The target was sporulation initiation phosphotransferase F, a bacterial protein known for relaying a phosphoryl group in the pathway that starts spore formation.

Target sequence: MRGKNQAVLVVDDCQGILDTLETILGDDFQVMVALNATRAMKILSRVTPAMIFLDCMMPGFNGFQLLREIKQMSIESKIVVITASIFDEILEEIDWLGVDGLVQKPFDVSQIIDVTEKLMLQAS

The site centred on a strand running from G101 to Q104. On one side lay a helix carrying Q111, D114, V115, K118 and L119. On the other lay a helical E92 and loops bearing I86, F87 and the stretch from D95 to D100.

The binder was a nanobody of 115 residues, and it began as this sequence: QVQLVESGGGLVQAGGSLRLSCAASGFPNNNYIAAWYRQAPGKEREWVAAILPGSGSTKYADSVKGRFTISRDNAKNTVYLQMNSLKPEDTAVYYCYVLQLVKYWGQGTQVTVSA

Structure prediction before any mutation:
Amino acid sequence: MRGKNQAVLVVDDCQGILDTLETILGDDFQVMVALNATRAMKILSRVTPAMIFLDCMMPGFNGFQLLREIKQMSIESKIVVITASIFDEILEEIDWLGVDGLVQKPFDVSQIIDVTEKLMLQAS
Amino acid sequence: QVQLVESGGGLVQAGGSLRLSCAASGFPNNNYIAAWYRQAPGKEREWVAAILPGSGSTKYADSVKGRFTISRDNAKNTVYLQMNSLKPEDTAVYYCYVLQLVKYWGQGTQVTVSA
Repeated sequence: MRGKNQAVLVVDDCQGILDTLETILGDDFQVMVALNATRAMKILSRVTPAMIFLDCMMPGFNGFQLLREIKQMSIESKIVVITASIFDEILEEIDWLGVDGLVQKPFDVSQIIDVTEKLMLQAS
Repeated sequence: QVQLVESGGGLVQAGGSLRLSCAASGFPNNNYIAAWYRQAPGKEREWVAAILPGSGSTKYADSVKGRFTISRDNAKNTVYLQMNSLKPEDTAVYYCYVLQLVKYWGQGTQVTVSA
């Protein structure tokens, strides 16, 4: 029996992260990937994913601005921030009421699966 | 079983001090962001202060900067908010918040500051 095919969007300027999350989630979800904010917004204009994984803290990529734009769209997606760092800028930029999960790099497979399961269960 | 239990709220006169505690249990480790939020009647919940794991870096909302101090004691799995120079506009229910993989909220503790 084929399972539910919910969409997940992964936004990160590192292809390795995109490939890793496609591998972890691809058997259970339709995984869409974006290397930059422009591609992410194009995808969001046609699809409302169940979850968005977003790296907000990378050189040359302003994921915090993208997060604000996503929140202005008033979509129902669960938002998980992935970050390599816990420095002060993440505290100022994150609307904690609007962020559903936080995963710190480096992460393992179990953390991605766990956050996904917990947030899909909380959707009811 | 994750639980956040706040304590230390109460009634205090303007200019006074209170120390809030948030006992965190059921977390696998101390690698979590902790914060305090507050909500006054008829207003939206607002962020007050946050503290990062590891480094212990802190950040404060402008309205409380210099008066409030967030801290944590990892041995006791407890997060604190020391509130000094309290003003009537600090009156609110204060909520403990933890983000580790997903977000968790406490039930809140009432702080009332009388003129």

Residues are numbered sequentially along each chain, without an antibody numbering scheme. All the structures and binding effects here were computed, and none was measured.

At the start, the binder's CDR2 lay against the target's I86, L91 and E92, while CDR3 met the strand and reached the helix. Each candidate was made from the best design so far, the parent, and compared with it.

## Candidate 1

Following S57Y/L101D/K103L, the binder was predicted to bind about as strongly as before. In CDR3, D101 kept the backbone hydrogen bond to the target's L102 and traded leucine's contacts with D114 and V115 for a salt bridge to K118. L103 gave up lysine's salt bridge to the target's D100 but hydrogen-bonded to its backbone. In CDR2, Y57 only grazed the target's E92, which lost its salt bridge to the binder's K59. Gains and losses may have cancelled, and the parent stayed.

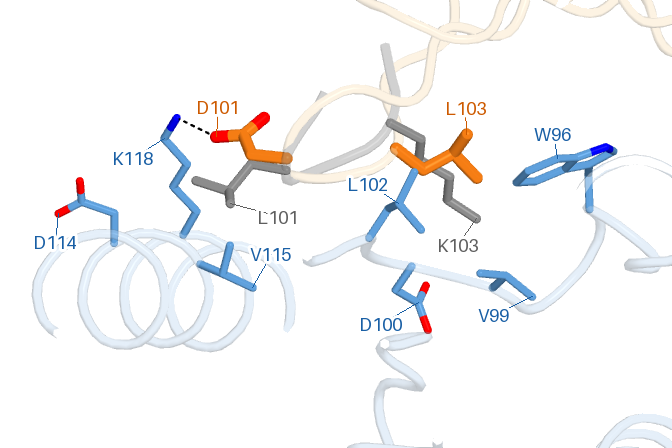
L101D/K103L beside target D100, L102 and K118, with old side chains gray, new ones orange and target residues blue. Only one of the repeated predictions is pictured each time, with dashes for its possible hydrogen bonds; the text counts only contacts that most of the models share.

## Candidate 2

Predicted engagement of the target by the A50M variant was essentially unchanged. This CDR2 alanine had touched the target's L91; the longer methionine met W96 instead, and the binder's Y37 picked up the target's L97. Swapping one hydrophobic partner for another apparently bought little, and alanine stayed.

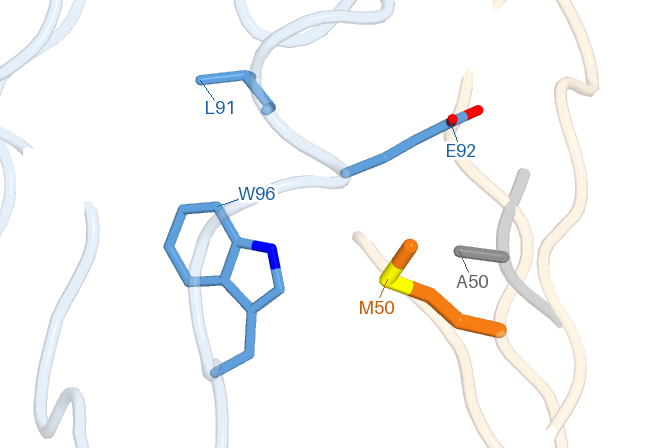
A50M with target L91, E92 and W96.

## Candidate 3

For L101I, the computed verdict was a loss. Isoleucine kept CDR3's backbone bond to the target's L102 and its contact with V115, but no longer reached D114. Branching next to the backbone may have suited this spot less well, although fresh contacts elsewhere, including two binder residues meeting the target's F87, left the explanation incomplete. The edit was dropped.

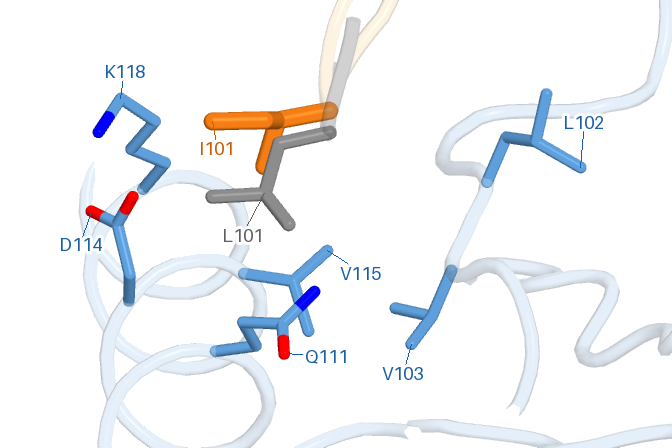
L101I with target L102, D114 and V115.

## Candidate 4

Binding was modelled for L52T/Y97R/L101W, which hurt it badly. No reliable pose emerged, so there were no new contacts to read. The edits had shortened a CDR2 leucine that covered the target's I86 and L91, put a charge at a CDR3 position with no steady partner, and added bulk beside the target's strand. Any of these could have been responsible, and none was kept.

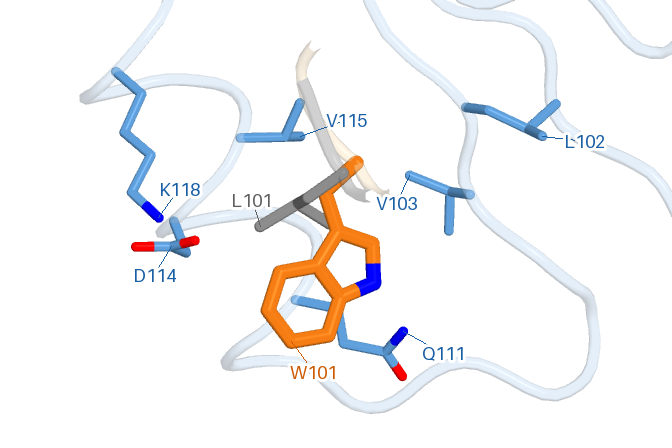
L101W with target L102, D114, V115 and K118.

## Candidate 5

The K103W variant was predicted to be a better binder than the parent. The CDR3 lysine had formed a salt bridge with the target's D100. Tryptophan instead rested against the target's I94 and hydrogen-bonded to the backbone of V99, while the binder's Y104 gained a hydrogen bond to the target's K118.

Surface salt bridges are often worth little, because water competes for both charges. Tryptophan offers a broad nonpolar face together with a hydrogen-bond donor, which plausibly suited this loop better. This candidate became the parent.

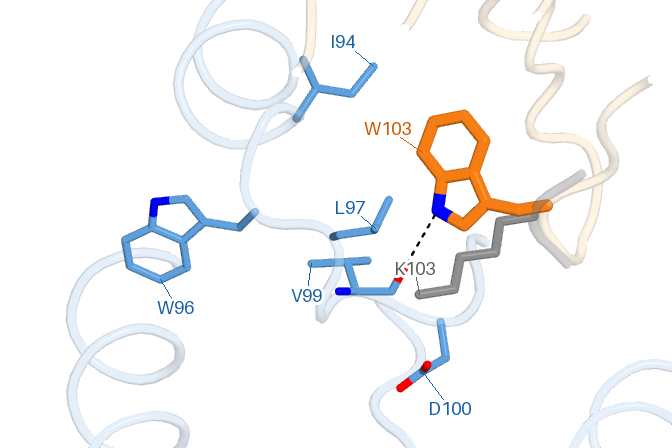
K103W with target I94, V99 and D100.

## Candidate 6

Following L52F/P53Y/W103F, the binder was expected to bind far more weakly, and it had no dependable pose. The binder's L52 and P53 had both touched the target's I86, and two aromatic rings may have crowded that spot. Phenylalanine at 103 also lacked tryptophan's ring NH. These effects could not be separated, and the parent stood.

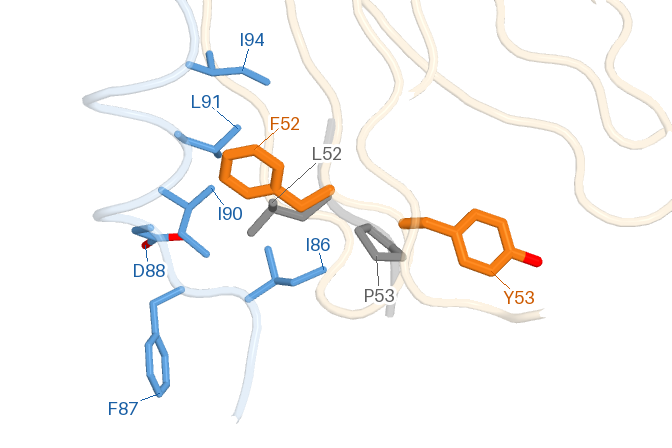
L52F/P53Y near target I86, F87 and L91, with the variant laid onto the parent's pose.

## Candidate 7

Computed engagement by the N31S/V102M/W103F variant waned sharply. In the parent, N31 of CDR1 had hydrogen-bonded to the target's Q104, and V102 of CDR3 had leaned on the target's K118 and L119. The variant could not be placed with confidence and was discarded. W103F had now appeared in two large losses, which cast suspicion on it without isolating it.

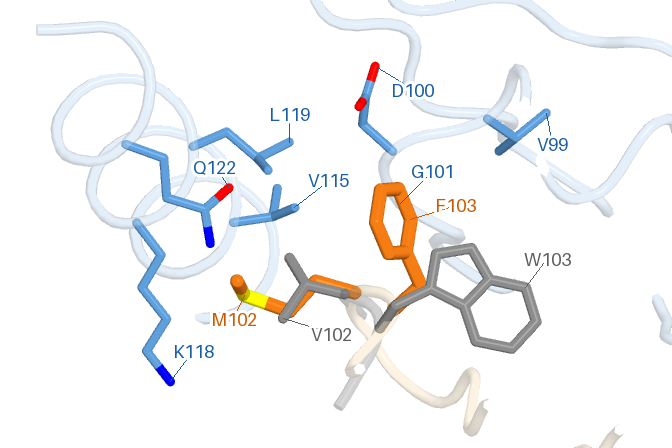
V102M/W103F with target V99, D100, K118 and L119.

## Candidate 8

For L52F/K59R/Y97F, the predicted verdict was a heavy loss. The pose shifted, and F52 kept the target's I86 but lost L91. R59 left the target's E92 for a salt bridge with D88 and a hydrogen bond to the backbone of I86, while F97 found I94.

Although further contacts formed, the binder's N31, P53 and L99 lost their holds on the target's Q104, I86 and G101, respectively. The new interactions apparently did not repay the move, and the parent remained.

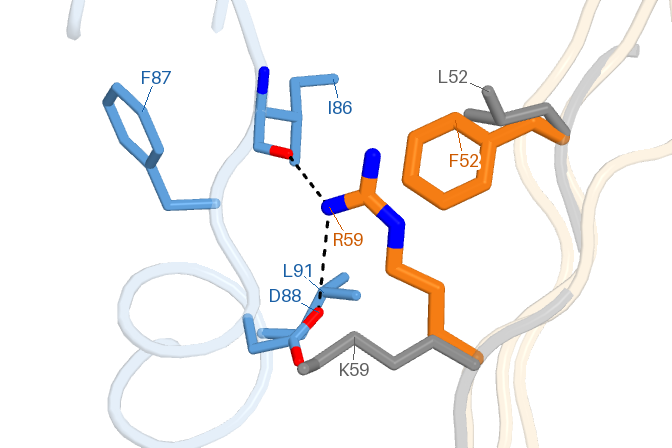
K59R/L52F with target I86, D88 and L91, the old binder laid onto the new pose.

## Candidate 9

Binding was modelled for N31Q/T58W/V102Y, which helped it. Here too the pose shifted. In CDR1, Q31 exchanged the hydrogen bond to the target's Q104 for contact with I86 and F87. In CDR3, Y102 lay against the target's V115 and K118, where valine had met K118 and L119. W58, in CDR2, had no steady partner.

The binder's L52 moved from the target's I86 and L91 to E92 and W96, the binder's I33 left I86, and framework W47 reached the target's L97. Glutamine's extra length and tyrosine's flat ring may have fitted these largely nonpolar surfaces, but no single edit could take the credit. All three were carried into the new parent.

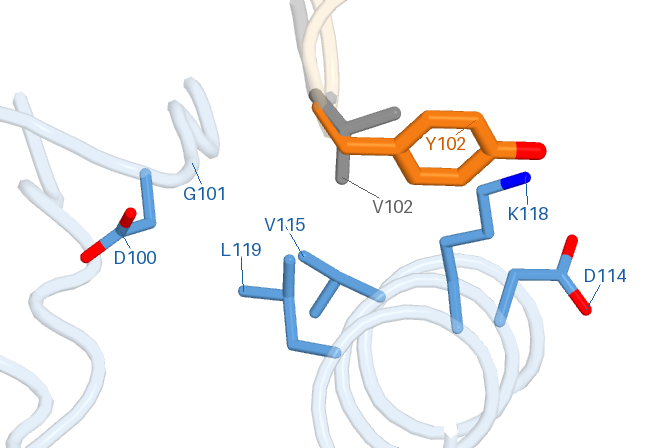
V102Y with target V115, K118 and L119.

## Candidate 10

The Q31N/P53T/L101I variant was predicted to be a far worse binder than the parent, with no trustworthy pose. It shortened the CDR1 side chain lying over the target's I86 and F87 and removed a rigid CDR2 proline that also touched I86. It also changed the binder's L101, which now met the target's Q111. That edit had been unfavorable alone in an earlier parent and may have contributed again. Nothing was kept.

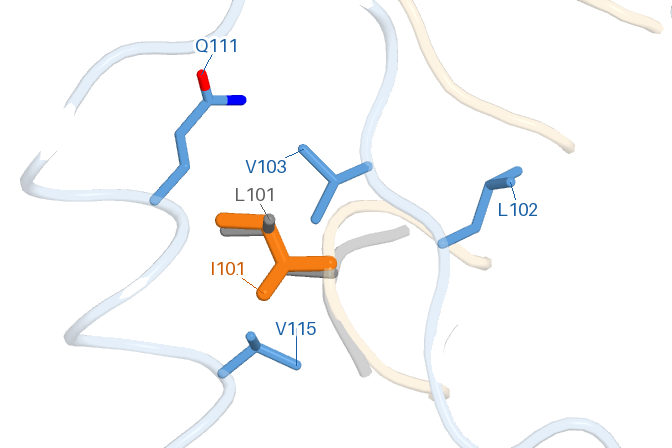
L101I with target L102, Q111 and V115.

## Candidate 11

Following Q31K/A35F/S57H, the binder was expected to bind much more weakly. K31 lost glutamine's contacts with the target's I86 and F87, and H57 lost serine's contact with E92. F35, in CDR1, reached the target's W96, but the pose moved: the binder's L52 came off E92 and W96, and its W47 came off the target's L97. The added ring may have displaced its neighbors, or lysine's charge may have suited the nonpolar patch poorly. The parent was retained.

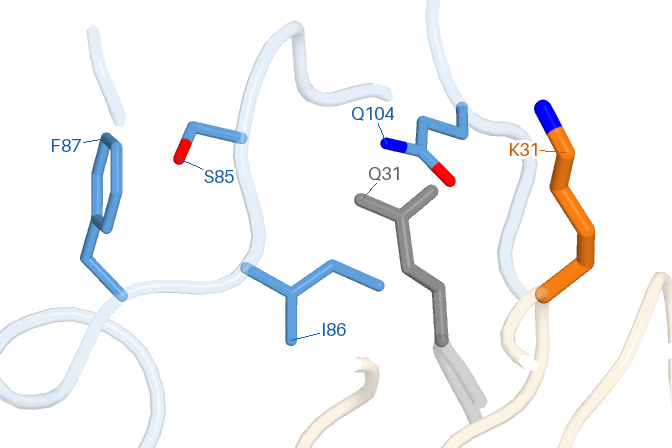
Q31K with target I86, F87 and Q104.

## Candidate 12

Predicted engagement by the I33Y variant fell steeply. Both isoleucine and tyrosine touched the target's W96 from CDR1, so the differences lay around them. The binder's L52 lost W96 and its W47 lost the target's L97, while its W103 and Y37, respectively, took up those partners. The larger ring seemed to disturb a close fit around W96, and isoleucine stayed.

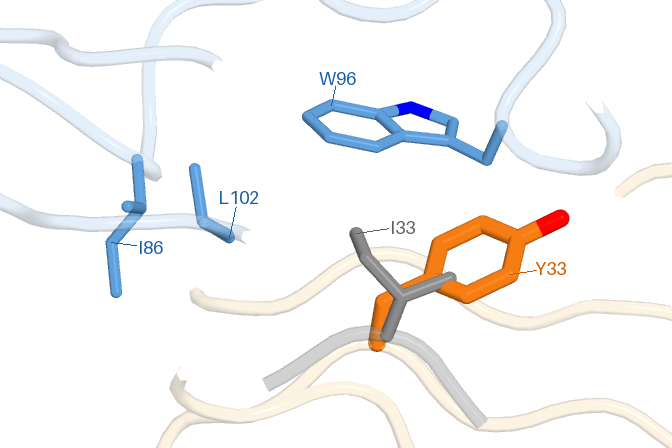
I33Y with target I86, W96 and L102.

## Candidate 13

For L99M, the computed verdict was a loss. This CDR3 leucine had bridged the target's W96, G101 and L102; methionine held only the latter two. The binder's Q31 also slipped off the target's I86, and new contacts elsewhere did not compensate. Leucine's branched tip probably filled the space between loop and strand better than a slender, flexible chain, and it was kept.

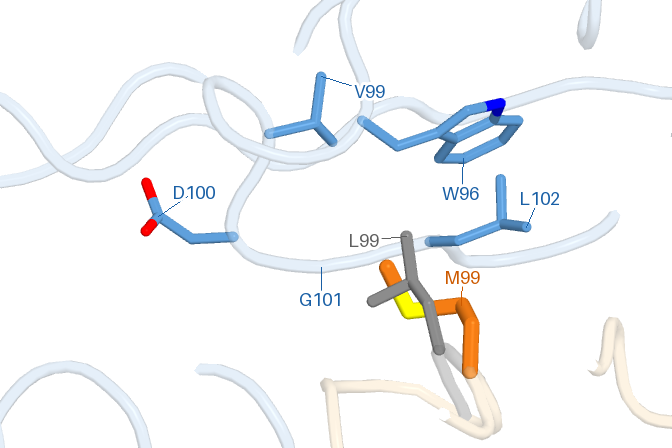
L99M with target W96, G101 and L102.

## Candidate 14

Binding was modelled for S55Y/L101F/Y102H, which hurt it severely and left no credible pose. In CDR2, the small S55 had hydrogen-bonded to the target's E92. In CDR3, L101 and Y102 had together covered the target's Q111, V115 and K118. Both flanks of the interface were altered at once, so the cause stayed unresolved, and the parent was unchanged.

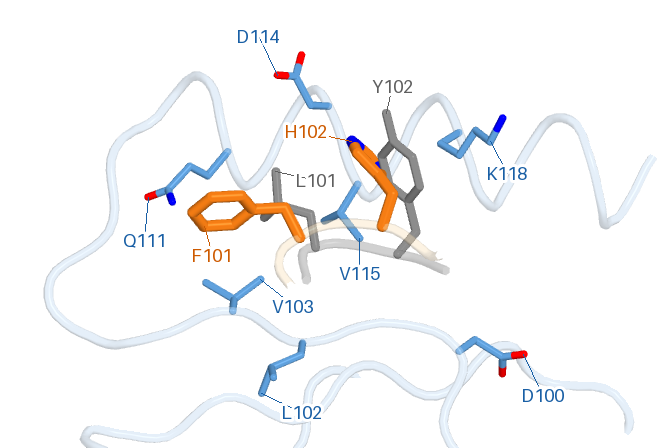
L101F/Y102H near target L102, Q111, V115 and K118, with the variant laid onto the parent's pose.

## Candidate 15

The Y32H/I33S/P53G variant was predicted to be a much poorer binder than the parent, and its placement was uncertain. The binder's Y32 had only brushed the target's I86, but I33 had rested on W96 and P53 on I86. Serine and glycine removed nonpolar surface, and glycine probably loosened CDR2 as well. The edits were dropped.

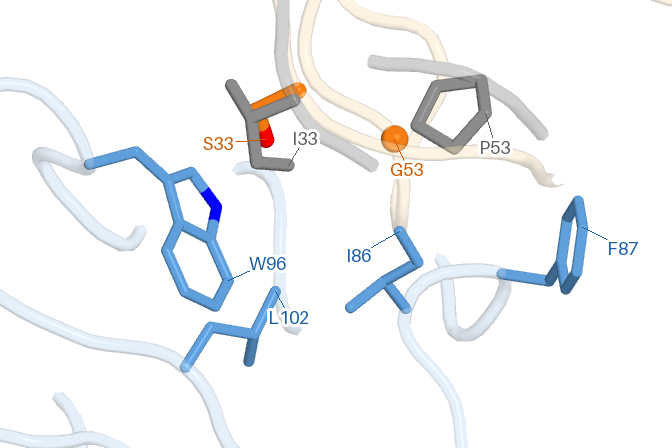
I33S/P53G near target I86 and W96, with the variant laid onto the parent's pose.

## Candidate 16

Following N30D/S57Y/L101P, computed binding was far weaker. D30 stayed at the fringe of the target's I86 and F87, and Y57 touched E92 as serine had. P101 retained a backbone bond to the target's L102 but lost Q111, and the binder's Q31 lost the target's F87. Proline may have strained CDR3, though such modest contact changes did not fully explain so large a drop. The parent stayed.

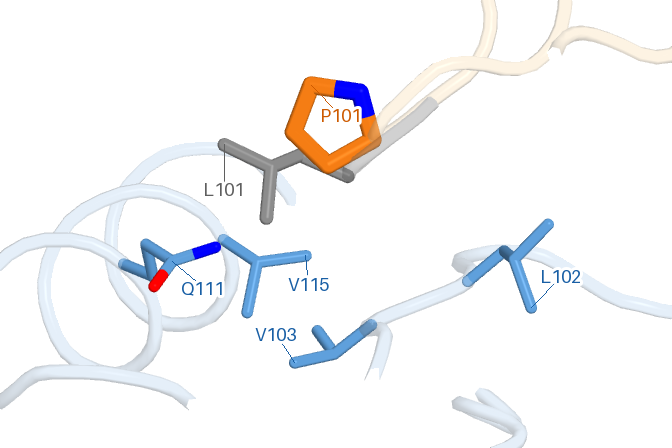
L101P with target L102, Q111 and V115.

## Candidate 17

Modelled engagement by the S57R/L99F/L101R variant dropped sharply, and no convincing pose remained. Arginine at 57 might have paired with the target's E92, but there was no evidence that it did. The other edits brought a rigid ring and a long charged chain to the target's strand, replacing two leucines that had fitted against it. All three were set aside.

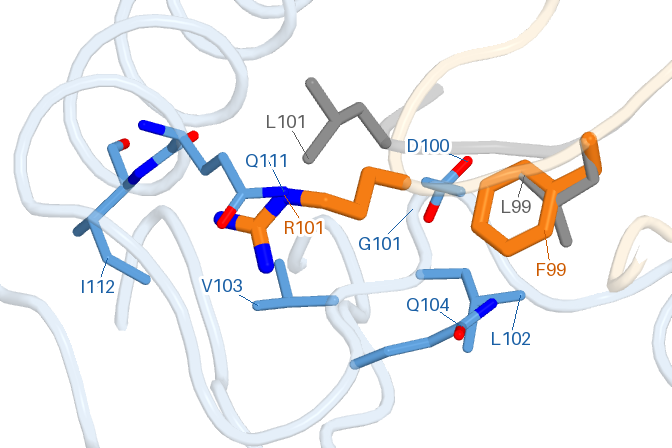
L101R/L99F near target G101, L102 and Q111, with the variant laid onto the parent's pose.

## Candidate 18

For S57T, the predicted verdict was a loss. Threonine kept CDR2's contact with the target's E92 and even added a hydrogen bond to it. Elsewhere, the binder's Y37 gained the target's L97, while its Q31 lost the target's I86. The local contacts did not explain the decline, though a small repositioning may have cost more than the bond supplied. Serine stayed.

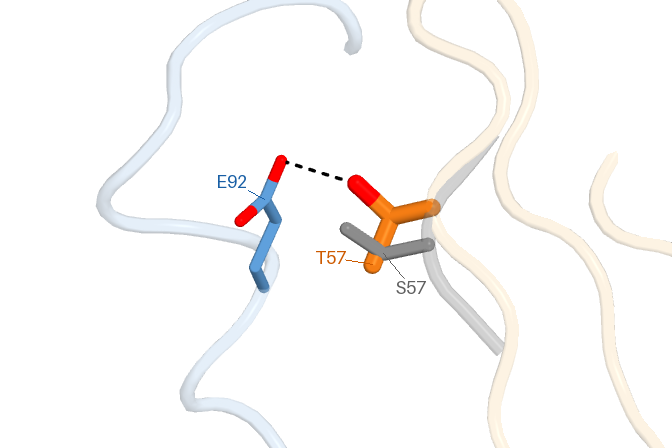
S57T with target E92.

## The resulting design

The best design overall was candidate 9, which differed from the start by N31Q/T58W/V102Y/K103W. It was predicted to bind far better than the starting nanobody, with moderate confidence in the modelled interface.

Final sequence: QVQLVESGGGLVQAGGSLRLSCAASGFPNNQYIAAWYRQAPGKEREWVAAILPGSGSWKYADSVKGRFTISRDNAKNTVYLQMNSLKPEDTAVYYCYVLQLYWYWGQGTQVTVSA

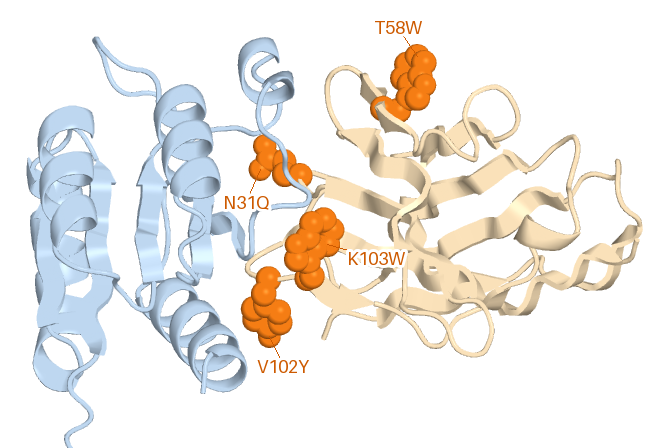
The whole final complex, with the target pale blue, the binder pale orange and side chains that differ from the start as orange spheres.

## What this target wants

Along the target's strand, the predictions favored a CDR3 with leucine at 99, bridging W96, G101 and L102, and leucine at 101, making a backbone bond to L102 and touching Q111. They preferred tryptophan to lysine at 103, where it finally hydrogen-bonded to the target's V99 backbone and lay against D100.

The favored design also surrounded the target's W96 and L97 with hydrophobic I33, L52 and W47, set P53 against the target's I86, and offered E92 two small serines, at 55 and 57. Its Q31 covered the target's I86 and F87, and its Y102 covered V115 and K118, although those two were supported only jointly with W58.

The predictions argued against a bulky ring at binder position 33, and against even the conservative edits L99M, L101I and S57T. Combinations that enlarged or stripped down several contact residues usually fared badly. Above all, the predictions favored preserving the close nonpolar fit around the target's W96 and I86, and an extra salt bridge or hydrogen bond was no guarantee of improvement.